The target is an ASCH domain-containing protein from Streptomyces.

Target sequence: MKALTVHQPWADAIAYGGKRTENRSWTPPAAVVGGTILIHAGKTFDAMARFLITDWDALDSWPDARGAVIATAVLTGSHRADGCCSPWGDPRGHHWQLADVQPLAEPVPCRGAQRLWAPTTATIQRIIRTAND

Starting binder sequence: SRKKEIEELEEEIAKLAKEFVKALKEAGLDDEIEILKRMVRNNSDVDEAFRYYISVFKERGTDDNRRIYELARKLQEAFHKRVKRLERDAEEQ

In silico complex, binder last:
Amino acid sequence: MKALTVHQPWADAIAYGGKRTENRSWTPPAAVVGGTILIHAGKTFDAMARFLITDWDALDSWPDARGAVIATAVLTGSHRADGCCSPWGDPRGHHWQLADVQPLAEPVPCRGAQRLWAPTTATIQRIIRTAND
Amino acid sequence: SRKKEIEELEEEIAKLAKEFVKALKEAGLDDEIEILKRMVRNNSDVDEAFRYYISVFKERGTDDNRRIYELARKLQEAFHKRVKRLERDAEEQ
């Protein structure tokens, strides 16, 4: 099972804000498409997001967890950006489509990595337990 | 601590961003908010985004224009400080 590290507040936007398009400069491996991926909130906050997410009551209500898996999602596919997927899709790069987003009952702390990465077996077990609660 | 300093800068940026967008709305510049969003989406460079507002609103005309200019300068400064703190933390890792 693979994880994707996402800067805040975009990780919370996926988990709680209805964001179903993730922007990447690269396409997902075919083996991951159609499967579950873990949404890992990184340590970094994208401060420019304050100008993109102007429903600040919603933004300020989100937990802002850092360095943790916060949700599971199904990666349904990707496509090249072409002025689509407003408001979450960037004009360039690739749009990764997410479905069946399930926030965890509580964040599961773990270190992130670049691209798609595999958490430890112990971390995956904690995530599975938290997802079933 | 450095983590606490970054959090304080993020809080300052959050406050200034709300004030900046409010100042644009109060000045009847709702189109500028959409331009700001496009600049943010299309550029990774914070300086480029705020340099536009600093240059366009630099001259006095109304209290609204002066406030927009002042907030843009404060935002640029806060973002620069945050970038420097983040770069220092990365180098010390």

Every structure and outcome here is a computed prediction, and none comes from a laboratory measurement.

## Mutant R41M

Binder Arg41, in helix 2, lies against the target's Leu52 and Pro91 and hydrogen-bonds to the backbone of Pro87. What does R41M do?

Result: The modelled interaction gets weaker, and the mutant cannot be placed reliably on the target. Methionine cannot donate that hydrogen bond, which may help anchor the target's loop. The starting design remains the incumbent, the best so far.

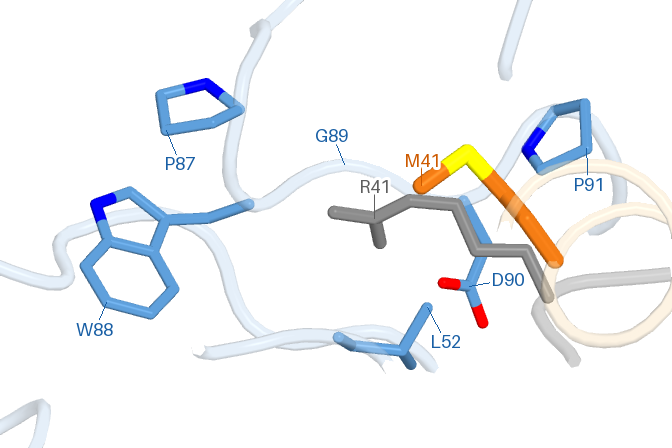
R41M near target Leu52 and the Pro87 to Pro91 stretch, with the old side chain gray, the new one orange and target residues blue. These views use one predicted model apiece and draw its polar contacts as dashes; only those that persist from model to model count as bonds in the text.

## Mutant E10D, L36H, F50I

Binder Glu10 touches target Phe45 and forms a salt bridge with Arg66, while binder Leu36 and Phe50 meet target Phe51. How does the design take E10D, L36H and F50I together?

Result: They are expected to hurt and are dropped. No dependable binding arrangement emerges. A shorter acid, a polar histidine and a lost aromatic ring could each contribute.

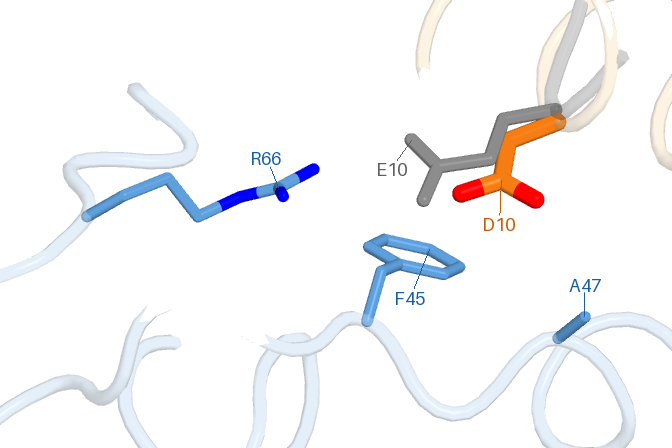
E10D, laid onto the earlier design's pose, with target Phe45, Ala47 and Arg66.

## Mutant V21I

In binder helix 1, Val21 rests against target Trp56. What follows from V21I?

Result: The modelled interaction gets stronger, making this the incumbent. Ile21 keeps Trp56 and also reaches target Phe51, so its extra carbon probably fills nonpolar space beside the two rings.

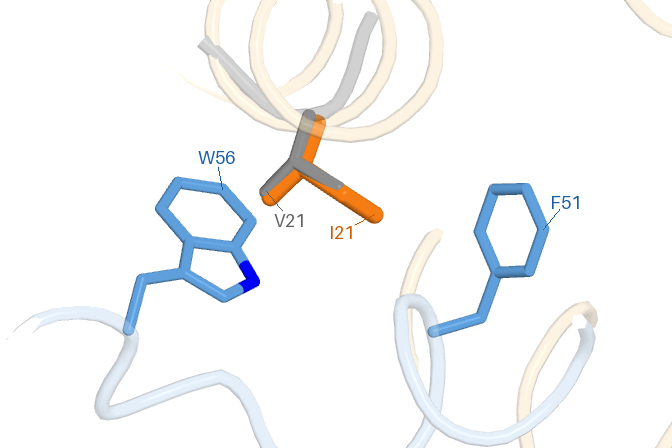
V21I with target Phe51 and Trp56.

## Mutant R2D, F79M

Binder Arg2 has no lasting contact with the target, whereas Phe79, in helix 4, covers target Ala47, Met48 and Phe51. What happens with R2D and F79M?

Result: This mutant is less likely to bind, by the model, and is set aside. Met79 keeps only Met48, and binder Val46 and Arg82 lose their contacts, although Glu10, Ala17 and Val40 gain some. This reshuffling may be responsible, but Asp2 cannot be excluded despite staying off the interface.

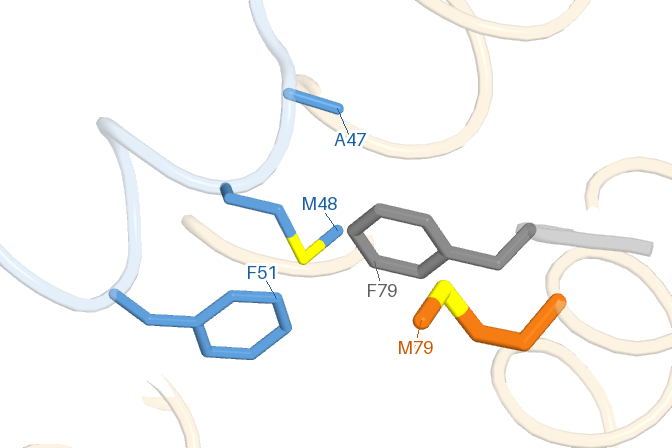
F79M with target Ala47, Met48 and Phe51.

## Mutant V40I

Val40, in binder helix 2, sits against target Met48 and Leu52. How does V40I fare?

Result: It is expected to help and joins V21I in the incumbent. Ile40 retains both neighbours and adds target Phe51. The larger branched side chain likely fits this hydrophobic patch more snugly.

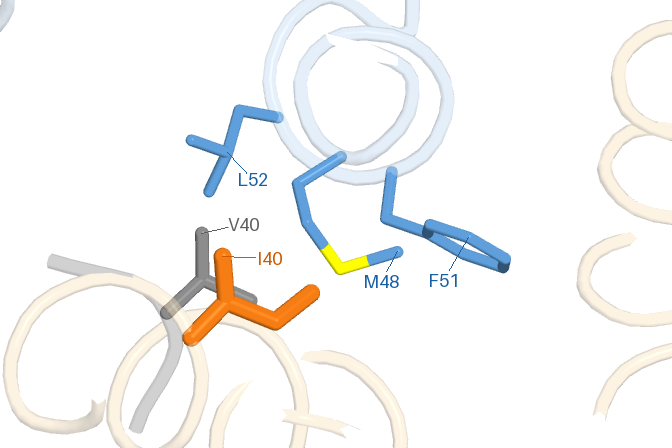
V40I with target Met48, Phe51 and Leu52.

## Mutant F79Y

Binder Phe79 still spans target Ala47, Met48 and Phe51. What if F79Y adds a hydroxyl to its ring?

Result: The modelled interaction weakens, so phenylalanine stays. Tyr79 makes no lasting contact with the target, perhaps because a polar hydroxyl is costly to bury in this nonpolar spot.

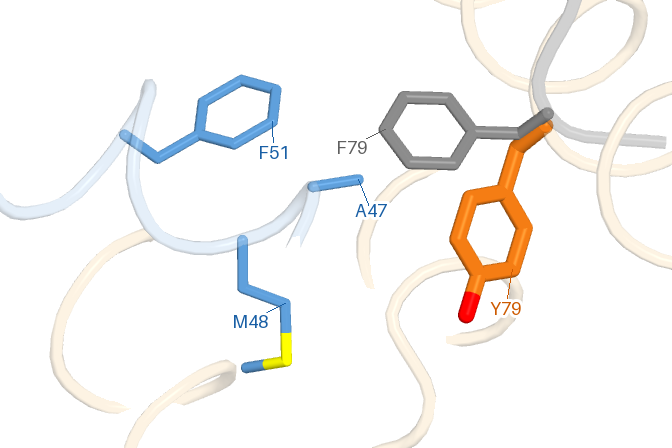
F79Y with target Ala47, Met48 and Phe51.

## Mutant F20L

Phe20, in binder helix 1, only grazes target Phe51. What is the effect of F20L?

Result: By the model, the mutant is far less likely to bind, and Phe20 is retained. The complex no longer has a reliable predicted arrangement. So light a contact does not explain this; the ring may instead brace the binder's own helices.

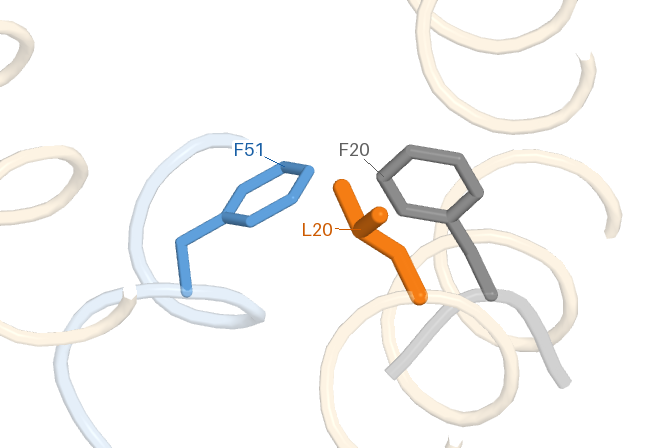
F20L with target Phe51.

## Mutant L36D, L75F

Binder Leu36, in helix 2, and Leu75, in helix 4, both touch target Phe51. What do L36D and L75F do together?

Result: The pair is expected to hurt greatly and is discarded. Where the binder sits becomes uncertain. Burying a charge beside Phe51 is a plausible cause, as is crowding by the new ring, but the two are not separated.

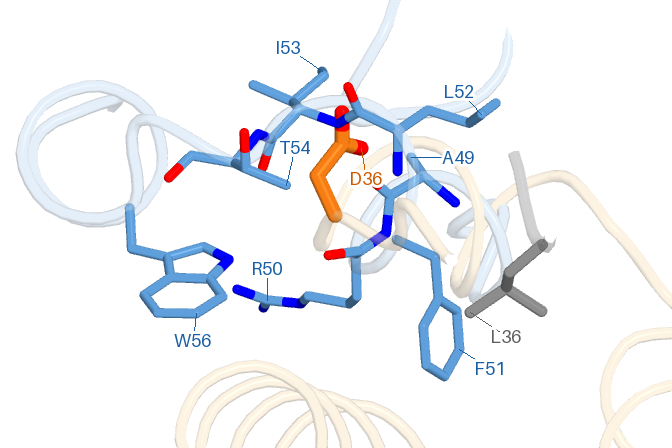
L36D, laid onto the earlier design's pose, with target Ala49 to Thr54 and Trp56.

## Mutant K18R, A49I

Binder Lys18 lies along target Trp56 and forms a salt bridge with Asp60, while Ala49, in binder helix 3, stays clear of the target. What comes of K18R with A49I?

Result: The modelled interaction gets much stronger, and both enter the incumbent. Arg18 keeps the same partners, and Ile49 just brushes target Met48. These contacts hardly explain so large a change. Arginine's flat tip may suit the tryptophan ring, or isoleucine may firm up the binder's core.

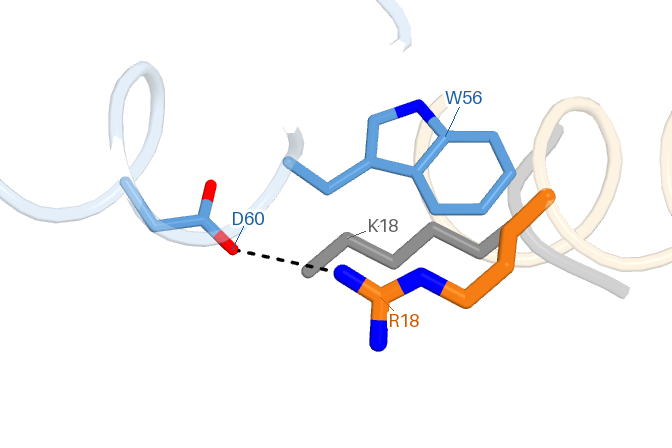
K18R with target Trp56 and Asp60.

## Mutant K22L, K37Q, Y53W

Binder Lys37 touches target Leu52, while Lys22 and Tyr53 have no regular partner on the target. How do K22L, K37Q and Y53W fare?

Result: This mutant is more likely to bind, by the model, and becomes the incumbent. Leu22 reaches target Trp56, and Gln37 keeps Leu52 while hydrogen-bonding to the backbone of target Phe51. Trp53 stays off the interface. The new contacts may outweigh the loss of Arg18's salt bridge to target Asp60, though no single mutation can be credited.

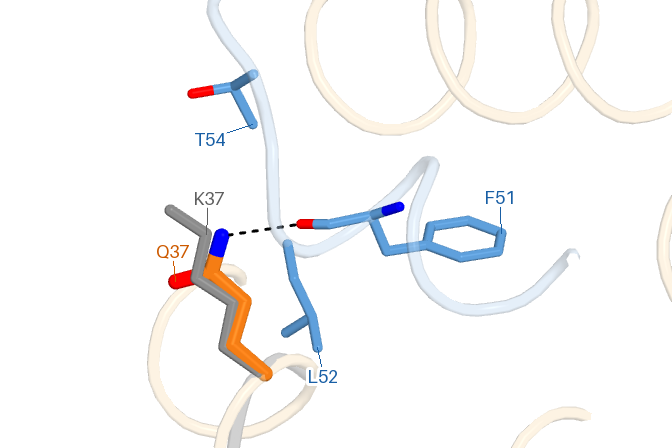
K37Q with target Phe51, Leu52 and Thr54.

## Mutant L36W

Binder Leu36 borders target Phe51. What happens when L36W puts a bulkier side chain there?

Result: The modelled interaction is about the same, and the incumbent stands. Trp36 still meets Phe51, while binder Phe20 gains contact with that ring and Phe50 loses it. The extra bulk seems merely to redistribute the packing.

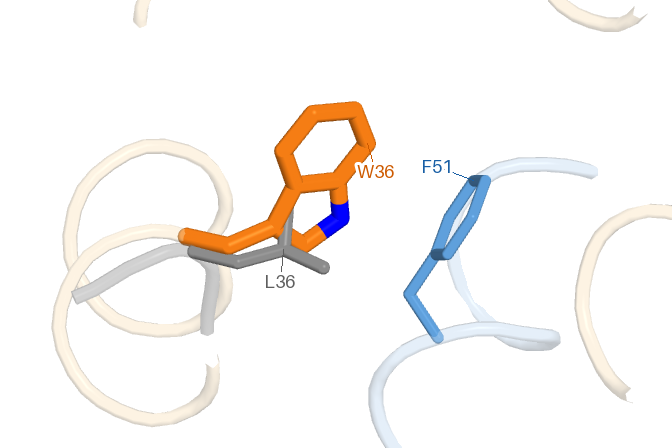
L36W with target Phe51.

## Mutant R82L

Arg82, in binder helix 4, hydrogen-bonds to the backbone of target Phe45 and leans on Ala47. What does R82L do?

Result: It is expected neither to help nor to hurt, and is not adopted. Leu82 loses the hydrogen bond and only skims Ala47. That bond may add little because water can take its place.

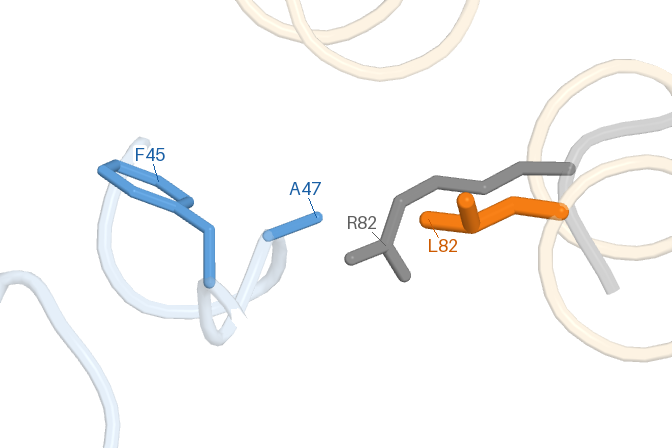
R82L with target Phe45 and Ala47.

## Mutant F79I

In the current incumbent, binder Phe79 contacts target Ala47, Met48 and Phe51. How does F79I compare?

Result: The mutant is about as likely to bind, by the model, so Phe79 stays. Ile79 only brushes Met48 and Phe51, binder Ile21 and Leu36 lose Phe51, and Arg82 loses Ala47. The contacts do not explain why this costs so little.

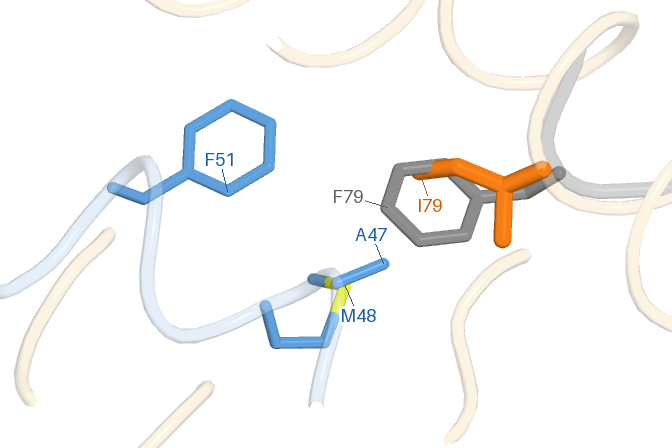
F79I with target Ala47, Met48 and Phe51.

## Mutant E26S, R51S, L86E

Binder Glu26, Arg51 and Leu86, in helices 1, 3 and 4, make no lasting contact with the target. What do E26S, R51S and L86E do?

Result: The modelled interaction hardly changes, and none is carried forward. The replacements also stay off the interface, which probably explains the tolerance. Binder Ile49 takes over from Val46 against target Met48.

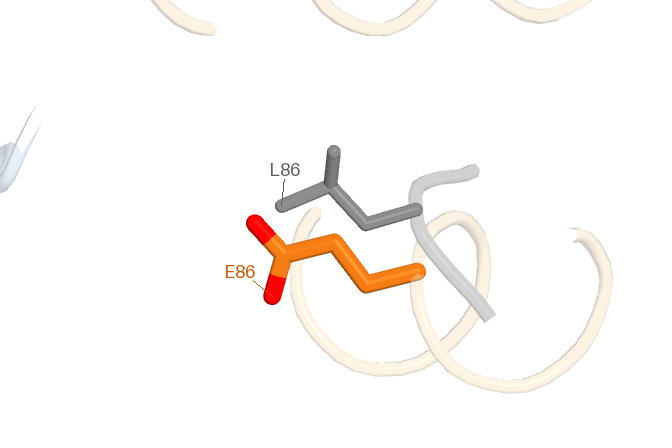
L86E, with no target residue near enough to be drawn.

## Mutant F79L

What if F79L puts leucine where binder Phe79 meets target Ala47, Met48 and Phe51?

Result: It is expected to make little difference, and the incumbent is kept. Leu79 contacts only Met48. With isoleucine also tolerated, a branched hydrocarbon seems sufficient here. The methionine and tyrosine mutants came from earlier incumbents, so they are not directly comparable.

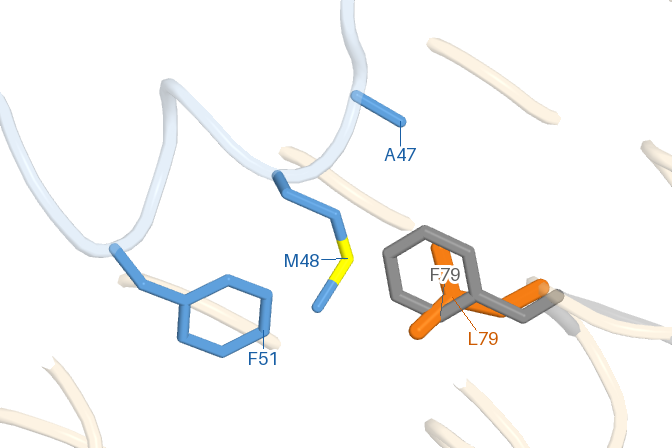
F79L with target Ala47, Met48 and Phe51.

## Mutant R18K, V46T, L75K

Binder Arg18 touches target Trp56, Val46 touches Met48, and Leu75 touches Phe51. What follows from R18K, V46T and L75K?

Result: The modelled interaction gets far weaker, and all three are rejected. Lys18 keeps Trp56 and regains the Asp60 salt bridge, but Thr46 only grazes Met48 and Lys75 leaves Phe51. Binder Phe20 gains Phe51, Leu22 and Arg82 lose their contacts, and Glu10 nears the like-charged target Asp64. Polar groups in the hydrophobic patch are a likely cause, though reversing K18R may contribute.

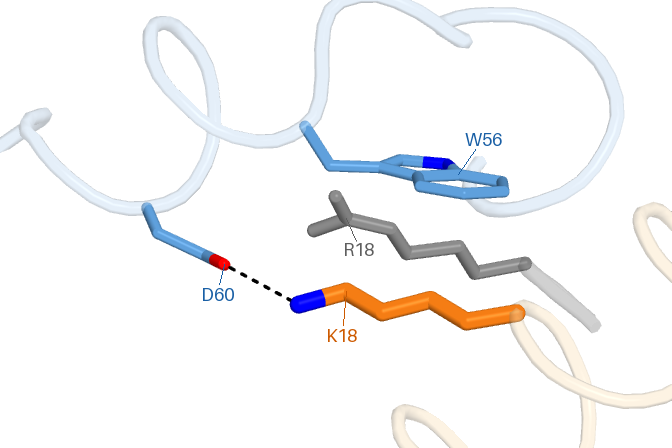
R18K with target Trp56 and Asp60.

## What the target wants

The best design carries K18R, V21I, K22L, K37Q, V40I, A49I and Y53W. By the model, it is far more likely to bind than the starting design, and its interface is predicted with confidence.

Final binder sequence: SRKKEIEELEEEIAKLAREFILALKEAGLDDEIEILQRMIRNNSDVDEIFRYWISVFKERGTDDNRRIYELARKLQEAFHKRVKRLERDAEEQ

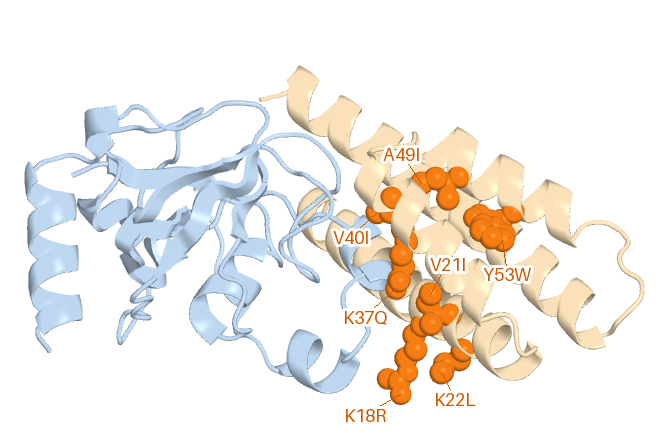
The whole final complex, with the target pale blue, the binder pale orange and side chains that differ from the start as orange spheres.

The predictions favor a close nonpolar fit around target Met48, Phe51, Leu52 and Trp56. Isoleucine at binder positions 21 and 40 has the clearest support, since each was tested alone and extends to Phe51. Binder Leu36, Val46, Phe50, Leu75 and Phe79 complete the patch, with Ile13, Ala14 and Ala17 beside target Ala47 and Arg50. Position 36 tolerates tryptophan, and position 79 leucine or isoleucine.

Around the patch, the predictions favor keeping binder Arg41, which in the final design hydrogen-bonds to the backbone of target Pro87 and forms a salt bridge with Asp90. Binder Glu10 pairs with target Arg66, and Asn42 hydrogen-bonds to target Arg92, though neither was tested alone. Arg18 and Leu22 at target Trp56, Gln37 at the Phe51 backbone, and Ile49 and Trp53 are supported only in combination. Binder Arg82 appears replaceable.

The predictions argue against methionine at 41, tyrosine at 79 and leucine at 20, despite Phe20's slight contact. They also suggest avoiding polar or charged side chains at binder positions 36, 46 and 75, although that evidence comes from mutants with several changes.